# Reading a Helical Interface: Designing a Minibinder for an ATP Synthase Alpha Subunit Domain

## The chemical problem

The target was an ATP synthase alpha subunit C-terminal domain-containing protein from leotiomyceta, and the sequence used may be one domain of it. The binder was a minibinder of 83 residues. All structures were computed models, and every binding effect was judged in silico from a model's own interface score, not measured at the bench.

Target sequence: MAVSDMVPLIFAGVNGLLDTIPVNKILSWEADLLAHLKSSHPEIQQTIEKEGQVSKETEAKLKETIVAFNKSFSA

Starting binder sequence: MKEITYDDLFEIIIEMIKRVLGLEDDEKLEKIARKLRSEKKESGSVSRPTKRSIMSDLVELVAKKDPTRGEKFEYIFKRVMES

The site posed a mixed problem. Much of it was a greasy helical surface, including the target's Val3, Met6, Val7, Leu9, Ile10, Phe11 and Val14. Around that surface lay charged residues, among them Asp19, Glu30 and Glu59, and stretches of backbone with polar groups to satisfy. A binder therefore had to bury oily side chains in the middle and place suitable polar ones at the rim.

The starting design met this surface mainly with its helices 1 and 4, helped by a loop residue, Ile4. It was the first template. Each candidate below was compared with the template of its moment, and its changes were kept only when it became the new template.

## Helix 4 and its neighbour Val20

The first candidate carried Glu82Ala, near the end of the binder's helix 4. Glu82 had no steady contact with the target. The candidate scored level with the template, which was kept. Ala82 made no steady contact either, so removing this charge probably mattered little because it lay outside the working interface.

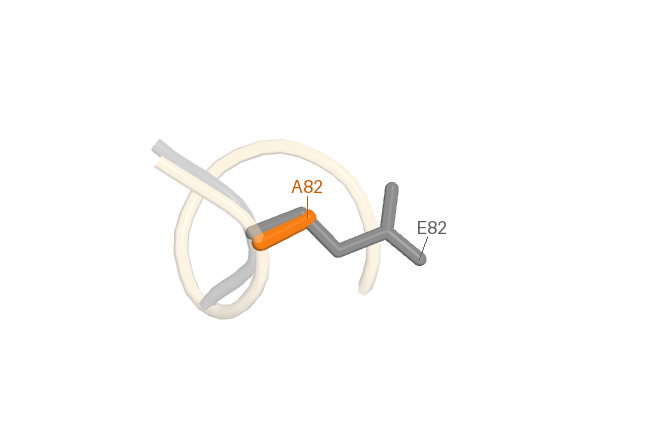
Close-up of Glu82Ala, with the old side chain in gray and the new one in orange; no target residue (these are blue in the close-ups) is near enough to be drawn. In every panel, a dashed line is a polar contact in that particular model; the text follows the consensus of the predictions, so the two can differ.

The next candidate combined Val20Ala in helix 1 with Phe73Met in helix 4. Val20 had packed on the target's Val14 and Asn15, and Phe73 on Gly13 and Val14. Together the changes were predicted to be harmless, and the template stayed. Ala20 and Met73 kept those same contacts, which may be why the loss of bulk and of an aromatic ring was tolerated.

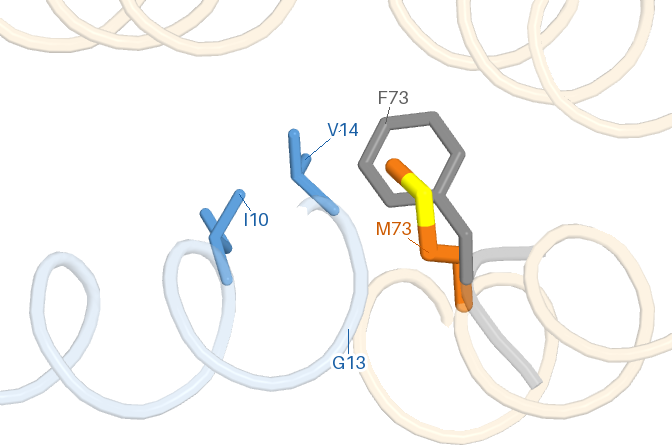
Close-up of Phe73Met beside the target's Ile10, Gly13 and Val14.

Tyr75Phe followed, also in helix 4, where the tyrosine had rested against the target's Val23 and Ile26. The modelled interaction was about as strong as before, so the template did not move. Phe75 touched the same two residues. The change removes only a hydroxyl group, and the aromatic ring was probably the part that counted.

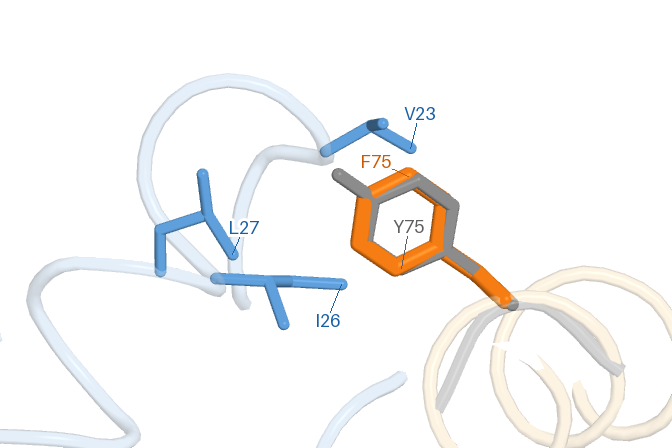
Close-up of Tyr75Phe near the target's Val23, Ile26 and Leu27.

## The oily stripe of helix 1, and what surrounds it

Two adjacent helix 1 residues changed together in Ile12Thr and Ile13Trp. Ile12 had packed on the target's Val7 and Gln53, and Ile13 on Ile10. This candidate scored far below the template and was dropped. Thr12 made only faint contact with Gly52 and Val54, while Trp13 still reached Ile10. The smaller, more polar threonine may have left an oily area poorly covered, but the bulky tryptophan could share the blame, and the pair was not separated.

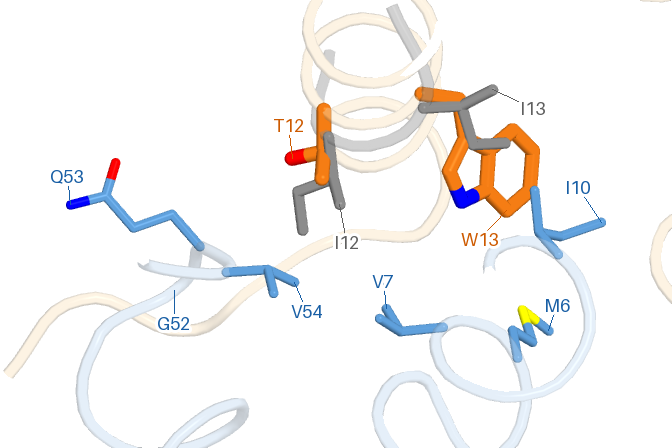
Close-up of Ile12Thr and Ile13Trp with the target's Met6, Val7, Ile10, Gly52, Gln53 and Val54.

Back in helix 4, Ile76Val shortened a side chain that had packed on the target's Leu9, Leu18 and Glu30. It was predicted to be harmless, and the template was unchanged. Val76 held on to Leu9 and picked up Ile10, though it lost Leu18 and Glu30. Valine keeps isoleucine's branching next to the backbone, which probably let it fill much the same space.

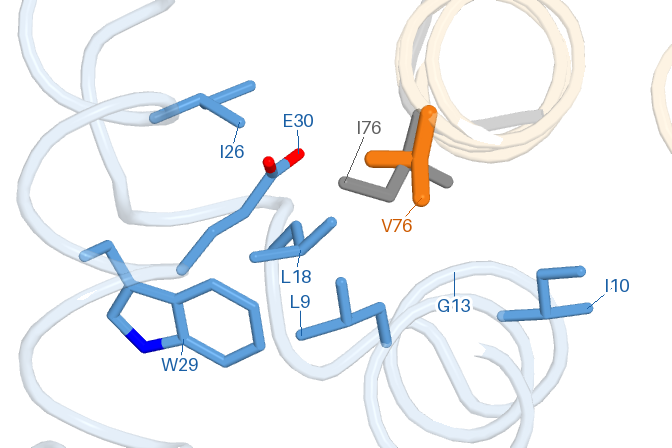
Close-up of Ile76Val among the target's Leu9, Ile10, Gly13, Leu18, Ile26, Trp29 and Glu30.

Ile4Leu, in the loop before helix 1, was then paired with Met16Leu within that helix. Ile4 had packed on the target's Val3, Ile48 and Gly52, and Met16 on Phe11 and Val14. This candidate scored far above the template and replaced it, so Leu4 and Leu16 were carried forward. Leu4 kept Val3 and now met Ser4 and Glu49, while Leu16 kept Phe11 and exchanged Val14 for Val54. The contacts shifted more than they grew, so they do not explain the size of the gain. Leucine may simply have fitted this oily surface better at one or both positions.

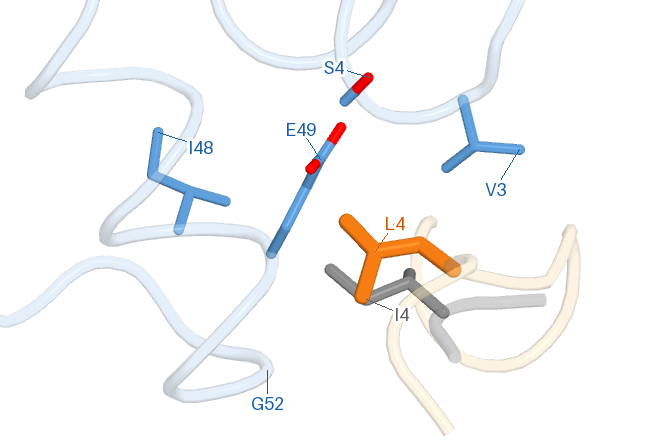
Close-up of Ile4Leu with the target's Val3, Ser4, Ile48, Glu49 and Gly52.

## The target's turn from Val14 to Asp19

Arg69Thr tested the start of helix 4. The arginine side chain had hydrogen-bonded to the backbone of the target's Val14 and packed on Asn15 and Gly16. The candidate scored level with the new template, which stayed in place. Thr69 still packed on Gly16 and formed a hydrogen bond to Asp19. One polar contact had been exchanged for another, which may explain the even result.

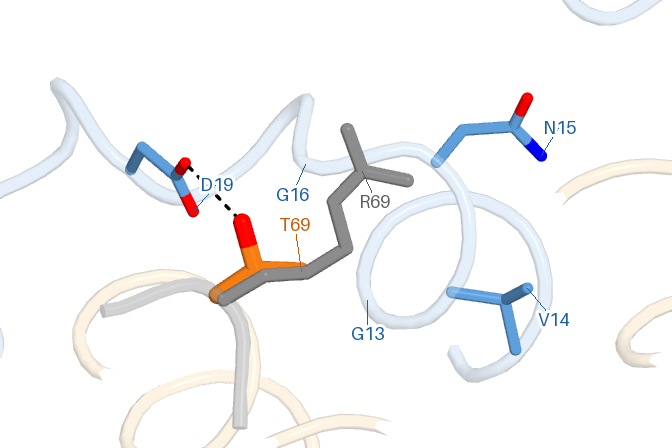
Close-up of Arg69Thr at the target's Gly13, Val14, Asn15, Gly16 and Asp19.

Val20Asn was joined by Ser83Ile at the binder's far end. Val20 had packed on the target's Val14 and Asn15, whereas Ser83 had only a faint contact with Met1. The pair was predicted to bind worse and was not kept. Asn20 gained a hydrogen bond to Glu59 but no longer packed on Val14, and Ile83 had no steady contact. Placing a polar group against an oily neighbour is a plausible cause, although the change at 83 was not ruled out.

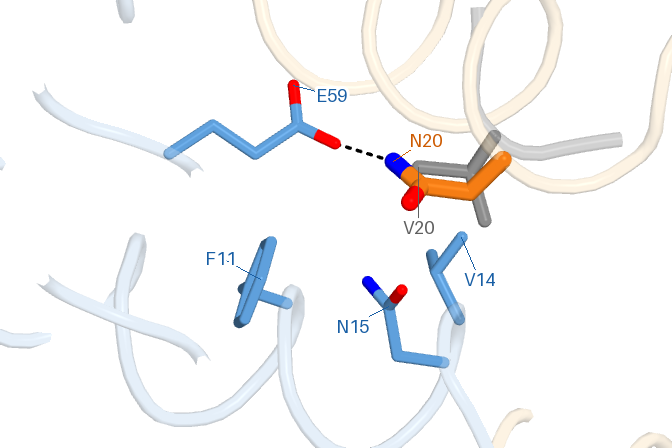
Close-up of Val20Asn near the target's Phe11, Val14, Asn15 and Glu59.

Arg69Thr then returned with Lys31Arg, a change in helix 2. Lys31 had no steady contact with the target, and Arg69 had its Val14 hydrogen bond and its packing on Asn15 and Gly16. Again the score matched the template, which was retained. Thr69 repeated its contacts with Gly16 and Asp19, while Arg31 touched nothing steadily. Swapping one positive side chain for another away from the interface would be expected to do little.

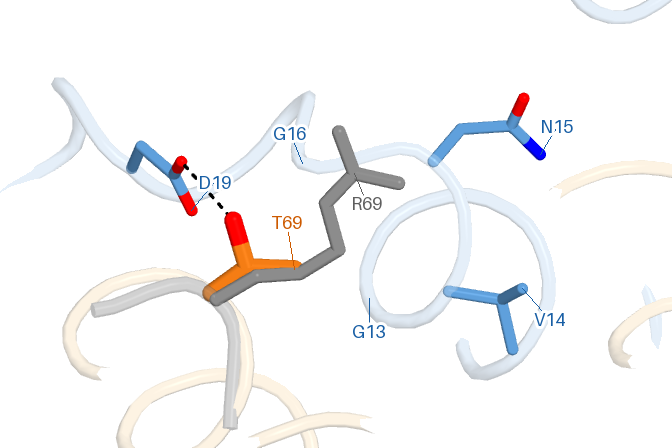
Close-up of Arg69Thr, from the candidate that also carried Lys31Arg, with the target's Gly13, Val14, Asn15, Gly16 and Asp19.

Thr5Asn changed a loop residue that had only brushed the target's Val3. This was predicted to be harmless too, and the template remained. Asn5 brushed Val3 just as lightly. One small polar residue had replaced another where there was little contact to lose.

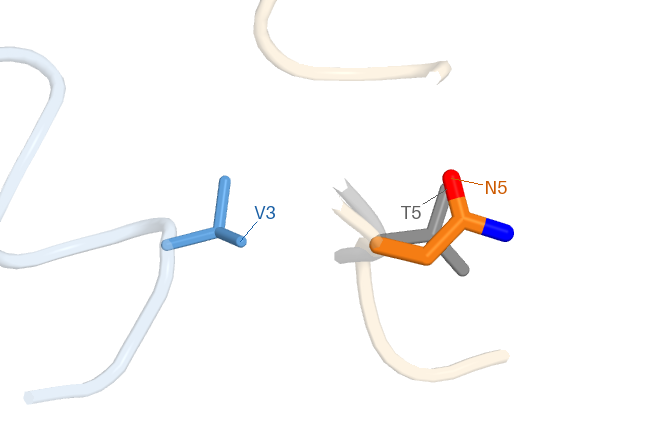
Close-up of Thr5Asn by the target's Val3.

At position 69 the change was now Arg69Ser, set against the same arginine contacts with the target's Val14, Asn15 and Gly16. The modelled interaction became weaker, and the template was kept. Ser69 hydrogen-bonded to Asp19, as Thr69 had, but did not pack on Gly16. Serine lacks threonine's methyl group, so the missing packing is a likely reason for the difference between the two.

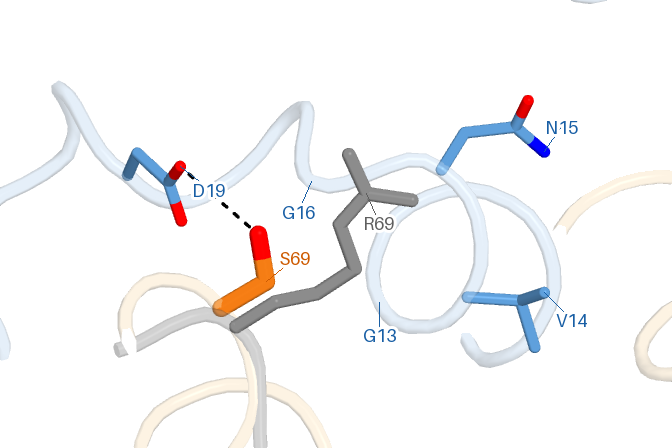
Close-up of Arg69Ser with the target's Gly13, Val14, Asn15, Gly16 and Asp19.

## Around Val14, and out to the chain end

Thr5Asn came back alongside Ile17Asp in helix 1. Thr5 made its slight contact with the target's Val3, and Ile17 packed on Val14. The candidate scored far below the template and was set aside. Asn5 behaved as before, while Asp17 made only a weak contact with Val14. Since Thr5Asn alone had been harmless, the loss points to Ile17Asp, probably because a charged group suits an oily contact badly.

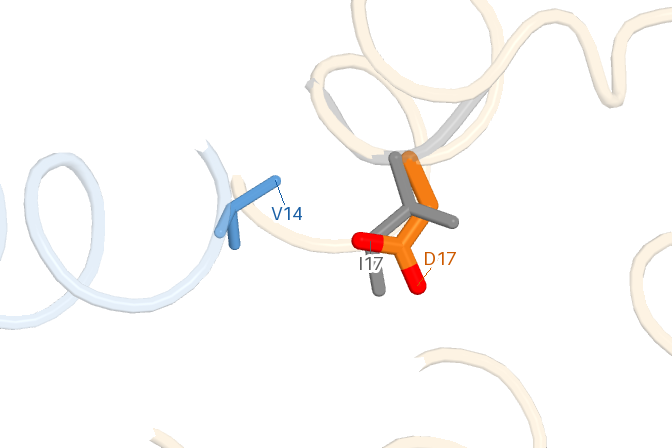
Close-up of Ile17Asp facing the target's Val14.

Val20Asp and Val80Ala were tried together. Val20 had packed on the target's Val14 and Asn15, and Val80, in helix 4, on Met1, Met6, Leu9 and Ile10. The pair was predicted to be harmful, so neither change was kept. Asp20 hydrogen-bonded to Asn15 but sat close to the like-charged Glu59, and Ala80 retained only Met6. Charge repulsion and lost bulk are both reasonable causes, and the result does not divide them.

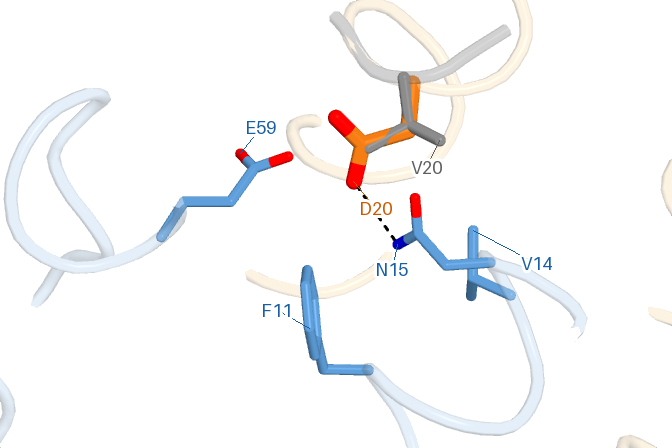
Close-up of Val20Asp near the target's Phe11, Val14, Asn15 and Glu59.

Ser83Gln altered the last residue of the binder, which had made only a faint contact with the target's Met1. The score was again level, and the template stood. Gln83 formed no steady contact, and Val80 lost its packing on Met1. The chain end probably contributed too little for a longer polar side chain to matter.

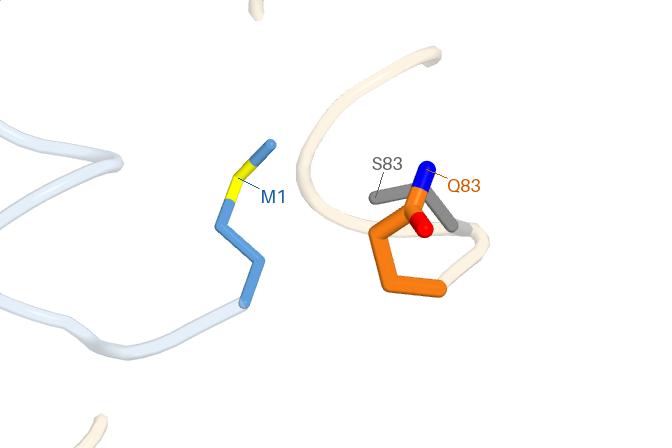
Close-up of Ser83Gln near the target's Met1.

## Charged rim, buried helix 4 and the first residue

Arg19Leu in helix 1 was combined with Tyr75Ile in helix 4. The Arg19 side chain had hydrogen-bonded to the backbone of the target's Val54, packed on Lys56 and formed a salt bridge with Glu59. Tyr75 had packed on Val23 and Ile26. The candidate was predicted to bind worse, and the template was retained. Leu19 only grazed Glu59, while Ile75 kept both of its contacts. Losing a positive charge beside Glu59 is the likelier cause, but the loss of the aromatic ring may also have contributed.

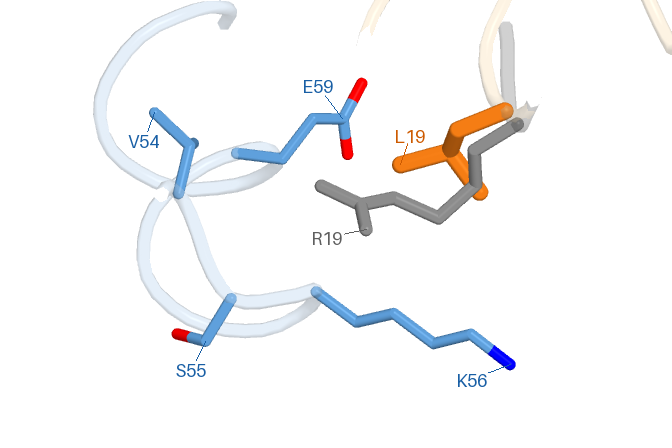
Close-up of Arg19Leu with the target's Val54, Ser55, Lys56 and Glu59.

Ile76Leu revisited the helix 4 position that packed on the target's Leu9, Leu18 and Glu30. It scored below the template and was not adopted. Leu76 kept Leu18 and Glu30 but lost Leu9, and the binder's Leu9 and Val80 each lost a contact as well. Leucine is the same size as isoleucine but branches further from the backbone, so shape was probably the issue.

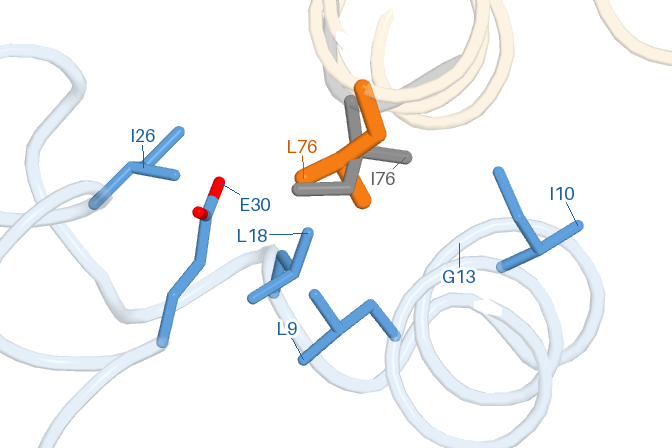
Close-up of Ile76Leu among the target's Leu9, Ile10, Gly13, Leu18, Ile26 and Glu30.

Met1Ser replaced the binder's first residue, which had no steady contact with the target. This change was predicted to be helpful, and the candidate became the template, with Ser1 added to Leu4 and Leu16. Ser1 made no steady contact either, so the interface offers no explanation for the gain.

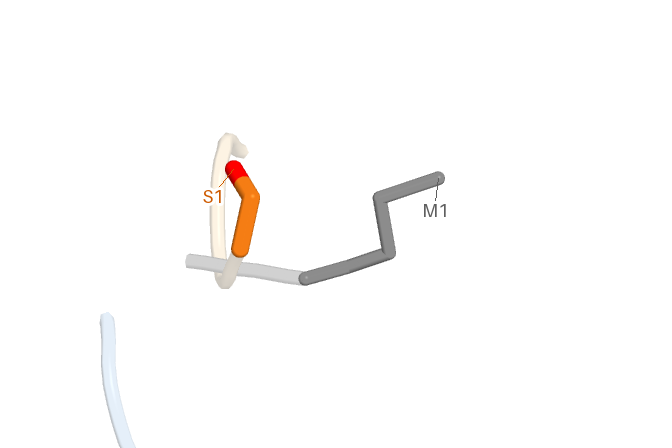
Close-up of Met1Ser, where no target residue is near enough to be drawn.

That last template was the best design overall. It carried Met1Ser, Ile4Leu and Met16Leu, scored far above the starting design, and had a confidently predicted interface.

Final binder sequence: SKELTYDDLFEIIIELIKRVLGLEDDEKLEKIARKLRSEKKESGSVSRPTKRSIMSDLVELVAKKDPTRGEKFEYIFKRVMES

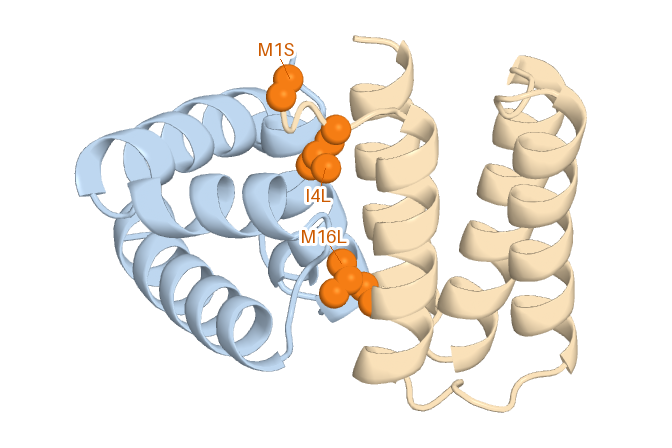
The whole final complex, with the target in pale blue, the binder in pale orange, and the side chains that differ from the start as orange spheres.

## What this target wants from a binder

The predictions favor an oily stripe along helix 1. Leucine at 4 and 16 did very well as a pair, though their separate shares are unknown. Isoleucine at 17 should stay hydrophobic, since aspartate there was the probable cause of a large loss. Isoleucine at 12 and 13 is the safer choice, because the threonine and tryptophan pair failed badly. At 20, valine is favored. Alanine was tolerated alongside Phe73Met, while asparagine and aspartate appeared only in weaker pairs.

Helix 4 needs well-shaped hydrophobic residues. Position 76 accepted isoleucine or valine but not leucine. Position 75 accepted tyrosine or phenylalanine, and position 73 probably accepts methionine as well as phenylalanine. Valine at 80 is worth keeping, although alanine was tried there only alongside Val20Asp.

At the rim, positive charge suits the target's acidic residues. Arg19 pairs with Glu59 and Arg79 with Glu30, and Lys72 hydrogen-bonds to the backbone of Leu18, Asp19 and Ile21. The evidence for Arg19 comes from a double change, and the other two were never varied. Position 69 accepted arginine or threonine, but serine appeared too small.

The main things to avoid are acidic side chains near Val14 and Glu59, and undersized or polar residues over the oily center. Positions 5, 31, 82 and 83 seem freer, since they touch the target little or not at all. The benefit of serine at position 1 is best treated as a prediction still lacking a structural reason.